# Editing a nanobody against a phage protein

Target, a phage protein: MKIKLLTDGGYKALEGIKFPVVVDGFEYDGLEHCVGVMGSELLRIGAEDEFMYDAADLSFLVGEECEIVDE

Starting nanobody, numbered sequentially like the target: QVKLEESGGGSVQTGGSLRLTCAASGRTFILKAMGWFRQAPGKEREFVSGIDLYSDETGYADSVKGRFTISRDNAKNTVDLQMNSLKPEDTAIYYCAARLLSEIETNPEEYNYWGQGTQVTVSS

A model of the two together, with the target as the first chain:
Amino acid sequence: MKIKLLTDGGYKALEGIKFPVVVDGFEYDGLEHCVGVMGSELLRIGAEDEFMYDAADLSFLVGEECEIVDE
Amino acid sequence: QVKLEESGGGSVQTGGSLRLTCAASGRTFILKAMGWFRQAPGKEREFVSGIDLYSDETGYADSVKGRFTISRDNAKNTVDLQMNSLKPEDTAIYYCAARLLSEIETNPEEYNYWGQGTQVTVSS
């Protein structure tokens, strides 16, 4: 699914990125308010690897930090 | 989901110390900030201290600055509140809270998850 990131989500790894940016993301099973973005996708858009801290993915709050993009 | 569980509450004399611990379990990766609130009988729930889980920035209510210290343990998904130089006016139920956004907020309505509370009683 496509996610429009609106902010860096409070993550240091994303501070240098210009928003908004559209990324590939996913829903967490049974969790309606957050979406995830894989670390590889974040690196693709310019995340600083040294500040990813072993995270396989980062979560974003829908509404405040991102929007789900239809189609 | 996320569950928060407080421990470390109890009774102590004026000038004493207590250490509260909040353990987060479940899908804790969604949490971006945690904090402590307290509520004395007949009063509204008030902010005590908070910590941003990604920047480690901390915040304190003016009434507790210099006496209370918030910290966290990355390995254990815990947040601690070290309370020193306790006063009778610190007597309250202390609640752990967590939010899905960065930034330390003082408004309890900005917090998404709450513990059940732990009683702290400071006697004269």
């Amino acid at each position: 699914m496509k996610i429009k990131l609106l902010t860096d989500g409070g993550y240091k790894a994303l501070e240098g990125i210009k928003f908004p940016v559209v990324v590939d993301g996913f829903e967490y099973d049974g969790l309606e308010h957050c979406v995830g973005v894989m670390g590889s996708e974040l690196l693709r858009i310019g995340a600083e690897d040294e500040f990813m801290y072993d995270a396989a993915d980062l979560s974003f709050l829908v509404g405040e930090e991102c929007e789900i993009v239809d189609e | 989901q996320v569950k928060l569980e407080e421990s470390g509450g109890g009774s102590v004399q004026t000038g004493g110390s207590l250490r509260l611990t909040c353990a987060a379990s479940g899908r804790t990766f969604i949490l971006k900030a945690m904090g402590w609130f307290r509520q004395a009988p007949g009063k509204e729930r008030e902010f005590v201290s908070g910590i941003d889980l990604y920047s480690d920035e901390t915040g304190y209510a003016d009434s507790v600055k210099g006496r209370f210290t918030i910290s966290r343990d990355n390995a254990k998904n815990t947040v601690d509140l070290q309370m020193n130089s306790l006063k009778p006016e610190d007597t309250a139920i202390y609640y752990c809270a967590a939010r899905l956004l960065s930034e330390i907020e003082t408004n309890p309505e900005e917090y998404n998850y709450w513990g059940q509370g732990t009683q702290v009683t400071v006697s004269s």

The structures and binding effects below are computed best guesses, and none was measured.

## CDR3 and CDR1

Round 1 paired L101F with S102N, and predicted binding was sharply reduced. In the starting nanobody, Leu101 lay against the target's Leu61, Glu64 and Glu65, while Ser102 only grazed its Gly10. The variant could not be placed reliably, perhaps because a rigid ring fits that spot poorly.

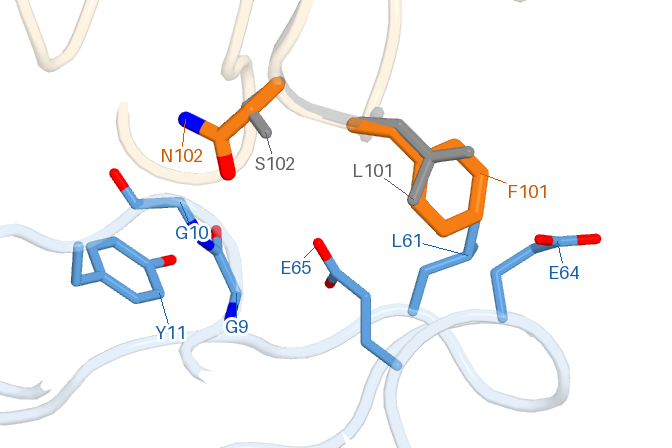
L101F and S102N, overlaid on the earlier pose near target Gly10, Leu61, Glu64 and Glu65, with old side chains gray, new ones orange and target residues blue. Here and below, any dashes link polar atoms that lie close in one sampled model; the text counts only contacts that most of the models share.

Round 2, F29S with L101A, underperformed in silico. The binder's Phe29 had rested on the target's Tyr28 and Ser59. Both edits removed hydrophobic surface from the interface, which may be why no dependable binding mode emerged.

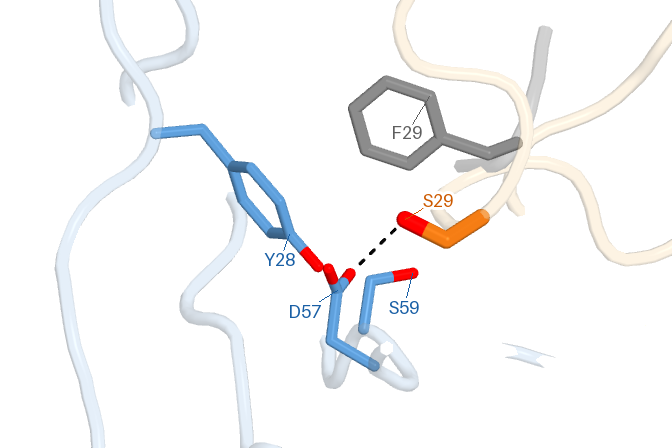
F29S beside target Tyr28, Asp57 and Ser59.

In round 3, F29L, A33V and E105S came out far behind in the prediction, again with an uncertain placement. Of the three binder residues replaced, only Phe29 had consistently touched the target, so losing its ring is the natural suspect.

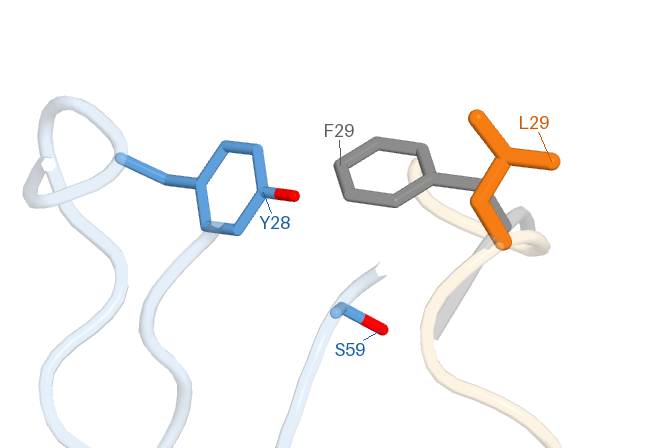
F29L, overlaid on the earlier pose near target Tyr28 and Ser59.

## CDR2 and the neighbouring loops

Round 4 combined D52R and Y54R, and the predicted effect was positive. Arg54 leaned on the target's Tyr11, as the tyrosine had, and added a hydrogen bond between its backbone and that of the target's Lys12. Binder position 52 made no lasting contact either way, and the binder's Lys32 stopped resting on target Gly9. Extra positive charge may suit this acidic target. Both edits were carried forward.

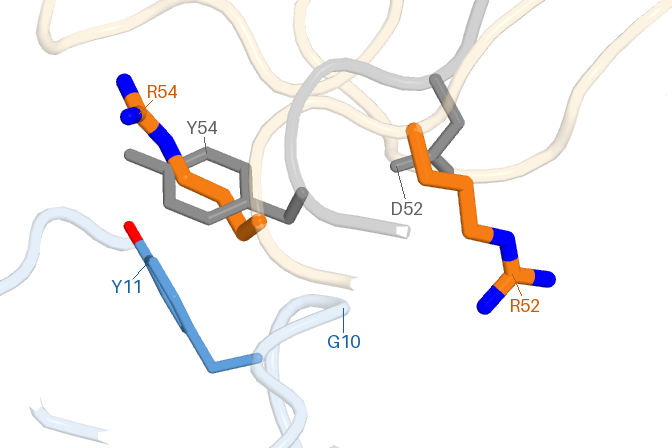
Y54R and D52R near target Gly10 and Tyr11.

F29D and D56G, in round 5, were predicted to impair binding severely. Phe29 had been covering the target's Tyr28, Leu31 and Ser59, and the binder's Asp56 had formed a salt bridge with its Lys12. Putting a charge on a largely nonpolar patch or deleting that ion pair could explain why the pose became unreliable.

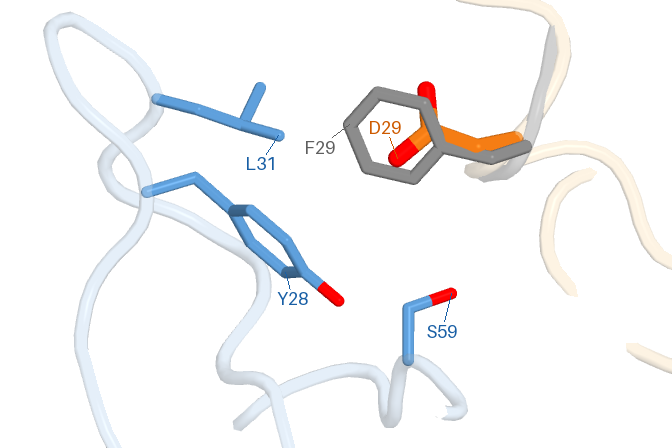
F29D, overlaid on the earlier pose near target Tyr28, Leu31 and Ser59.

Round 6 tried R27K, R54K and L100F, which came out behind in the prediction. The new residues still met the target's Leu31, Tyr11 and Leu61, respectively. However, position 27 lost its hydrogen bond to the target's Asp29 backbone, and position 54 lost its backbone bond to Lys12. These conservative swaps may have cost polar anchoring.

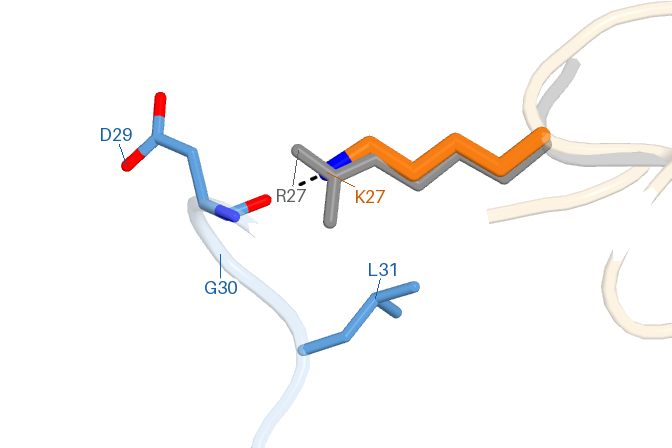
R27K beside target Asp29, Gly30 and Leu31.

With R54Y, S55R and E105P in round 7, predicted binding was greatly improved. Tyr54 kept the backbone bond and touched both Tyr11 and Tyr53 of the target. Where Ser55 had merely brushed the surface, Arg55 lay along target Lys12 and formed salt bridges with Asp8 and Glu15, a plausible source of the gain. Pro105 made no steady contact, though it removed a negative charge and might stiffen CDR3. This became the best design so far.

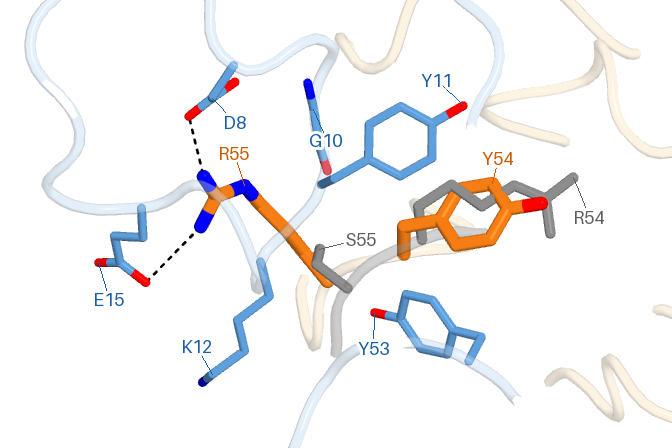
R54Y and S55R among target Asp8, Tyr11, Lys12, Glu15 and Tyr53.

Round 8 applied Y54R, R55S and S102A, and the predicted effect was strongly negative. The salt bridges to the target's Asp8 and Glu15 disappeared, as did the contact with its Tyr53, which probably accounts for much of the drop. Binder position 102 remained at the fringe of the interface.

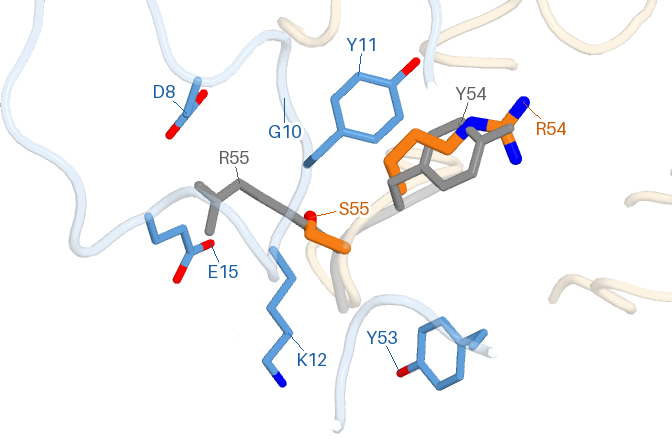
Y54R and R55S near target Asp8, Tyr11, Lys12, Glu15 and Tyr53.

## Along CDR1

Round 9, I30F with K32P, underperformed badly in silico and gave no trustworthy pose. The binder's Ile30 had sat against target Cys34. Its Lys32 had hydrogen-bonded to the backbones of target Gly9 and Ser59, touched Tyr11 and paired with Glu65. Proline cannot supply those polar interactions, and the bulkier Phe30 may have added strain.

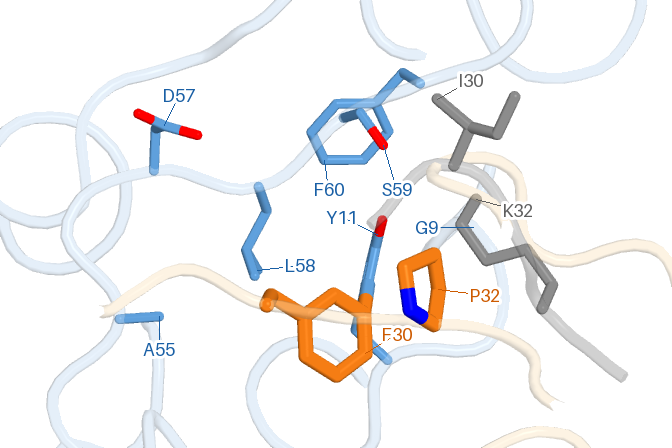
K32P and I30F near target Gly9, Tyr11, Ser59 and Phe60.

In round 10, R27Y, K32S and Y54R reduced predicted binding. Tyr27 preserved the contacts of Arg27, but Ser32 was too short for the lysine's network. Arg54 took over much of it, bonding to the target's Gly9, Tyr11, Ser59 and Glu65, which suggests that this site attracts a cation. Even so, the Tyr53 contact was gone, and the binder's Arg55 now sat close to the like-charged target Lys12.

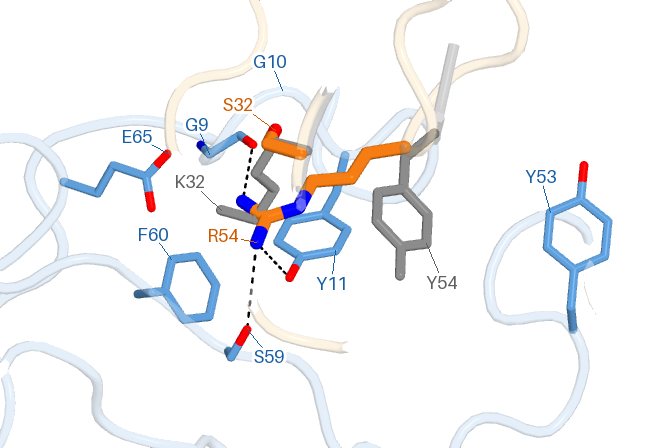
Y54R and K32S among target Gly9, Tyr11, Tyr53, Ser59 and Glu65.

R27H and F29V came out behind in the prediction for round 11. His27 kept the arginine's contacts, and the binder's Ser102 settled against target Gly10. Val29 retained the contact with target Tyr28 and a backbone bond with Ser59, but no longer reached Leu31. The smaller side chain probably covered too little of the patch.

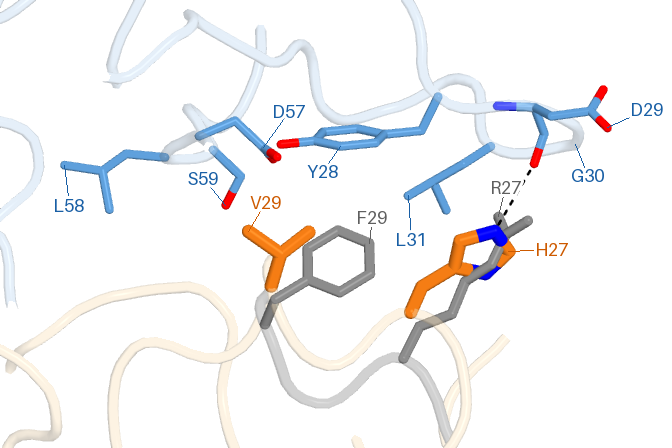
F29V and R27H beside target Tyr28, Asp29, Leu31 and Ser59.

Round 12 brought R27G, F29H and L100R, with a large negative predicted effect. Gly27 had no stable contact, and His29 held target Tyr28 but lost Leu31. Arg100 only skimmed the target's Leu61, where leucine had made a proper hydrophobic contact. Ser102 again met target Gly10, apparently too little to offset three weakened positions.

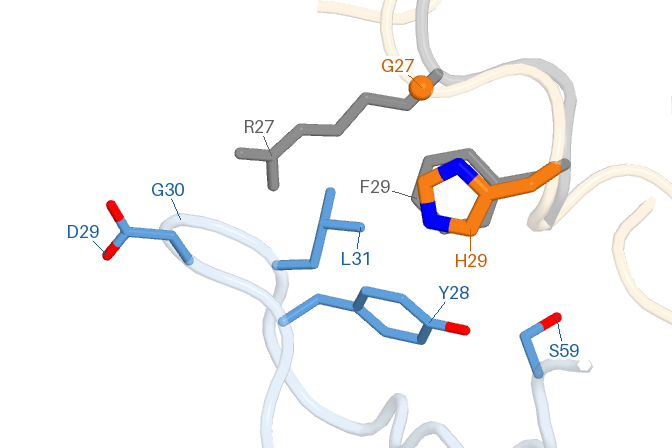
F29H and R27G near target Tyr28, Asp29, Leu31 and Ser59.

## CDR2 and position 102

Round 13 made Y54R and S102A, which were predicted to impair binding. Arg54 lacked the tyrosine's contact with target Tyr53, the likeliest cost, while Ala102 was as peripheral as the serine. This variant differed from round 8 only in keeping Arg55 and fell less far, supporting the value of that arginine in this background.

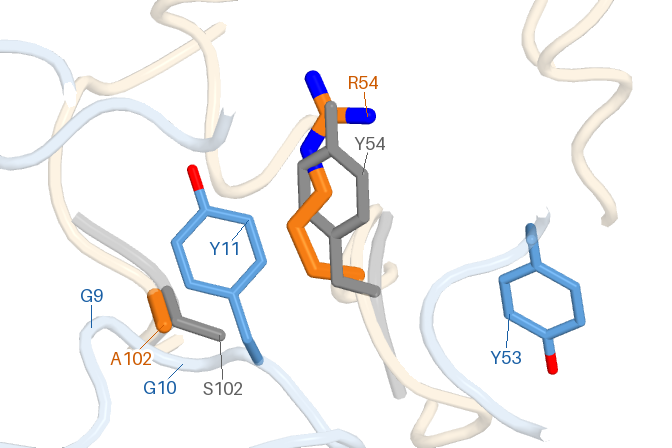
Y54R and S102A near target Gly9, Gly10, Tyr11 and Tyr53.

In round 14, Y54R, R55S, E57G and S102A together outperformed the best design so far in silico, and all four were kept. The contacts with target Tyr53, Asp8 and Glu15 were lost. In exchange, Ser55 hydrogen-bonded to the target's Gly10 backbone and rested on its Lys12, while the binder's Asp56 formed a salt bridge with that lysine.

Only E57G separated this variant from round 8, so it made the difference in this background, although binder position 57 had no steady target contact. Glycine may let CDR2 settle differently, or removing the glutamate may ease repulsion from the acidic target.

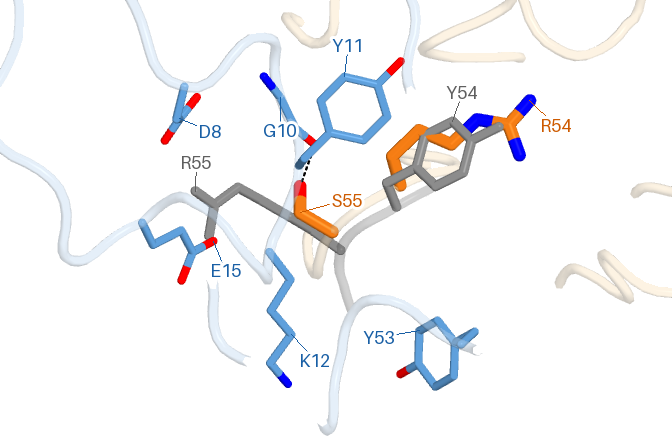
R55S and Y54R near target Asp8, Gly10, Tyr11, Lys12 and Glu15.

## Across the three loops

Round 15, F29E with R54F, came out far behind in the prediction and had no well-defined pose. The binder's Arg54 had rested on target Tyr11, as an aromatic residue had done in earlier designs. That makes the carboxylate facing the target's Tyr28 and Leu31 the likelier problem.

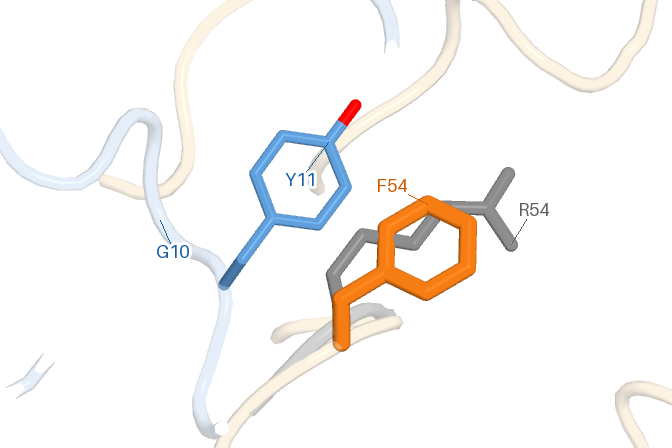
R54F, overlaid on the earlier pose near target Gly10 and Tyr11.

For round 16, the edits were F29Y, K32D, R54T and L100N, and predicted binding was heavily reduced. Four contacting residues changed at once, and the pose was unresolved. Asp32 would plausibly repel target Glu65, the lysine's former partner, while Asn100 would offer target Leu61 little hydrophobic surface.

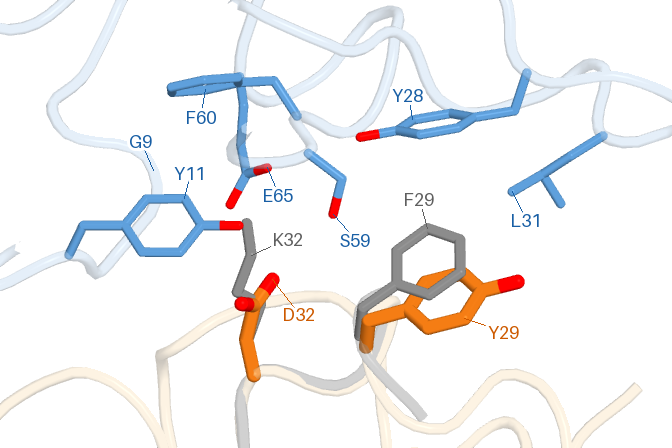
F29Y and K32D, overlaid on the earlier pose near target Tyr11, Tyr28, Ser59 and Glu65.

Round 17 paired F29L with L101Y and underperformed by a wide margin in silico, without a credible placement. Leu29 offered less surface for the target's Tyr28 and Leu31, and Tyr101 may have been too bulky beside its Leu61, Glu64 and Glu65.

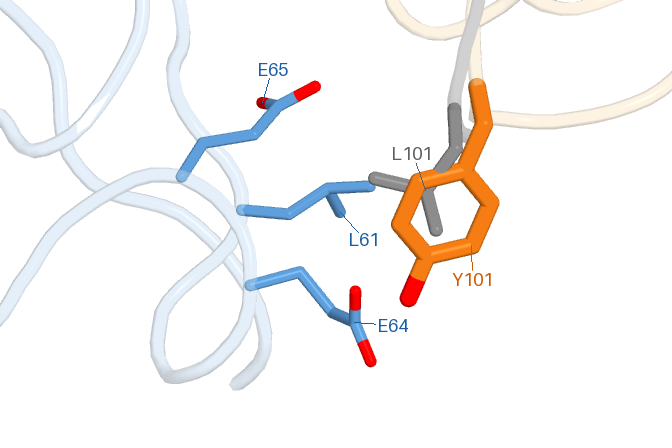
L101Y beside target Leu61, Glu64 and Glu65.

## What the target wants from a binder

The best design overall came from round 14. It had a confidently modelled interface and far better predicted binding than the start, from which it differed by D52R, Y54R, E57G, S102A and E105P.

Its sequence: QVKLEESGGGSVQTGGSLRLTCAASGRTFILKAMGWFRQAPGKEREFVSGIRLRSDGTGYADSVKGRFTISRDNAKNTVDLQMNSLKPEDTAIYYCAARLLAEIPTNPEEYNYWGQGTQVTVSS

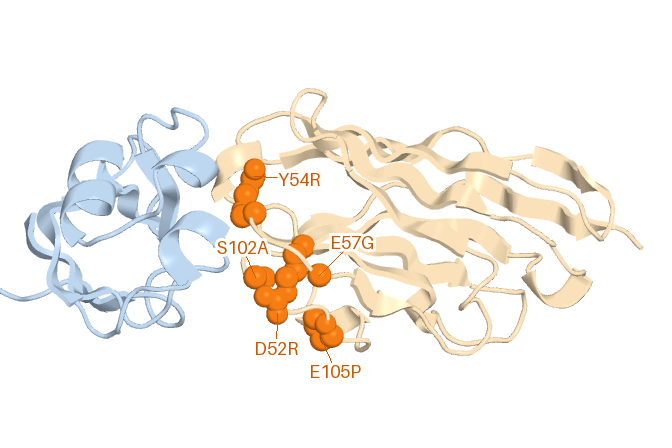
The whole final complex, with the target pale blue, the binder pale orange and side chains that differ from the start as orange spheres.

In CDR1, the predictions favored Phe29 over the target's Tyr28, Leu31 and Ser59, and Ile30 against its Cys34. They also favored two long cations: Arg27 bonding to the target backbone at Asp29 and Gly30, and Lys32 linking target Gly9, Ser59 and Glu65. In CDR3, they favored leucines at 100 and 101 around the target's Leu61.

CDR2 allowed two arrangements. Tyr54 with Arg55 reached the target's Tyr53, Asp8 and Glu15. Arg54, Ser55 and Asp56 gathered around its Gly10, Tyr11 and Lys12, and were preferred once Gly57 accompanied them.

The predictions argued against replacing Phe29, especially with an acid, against removing the charge of Lys32, and against aromatic or polar substitutes for the CDR3 leucines. Every round changed several residues, so these preferences are inferences from recurring patterns.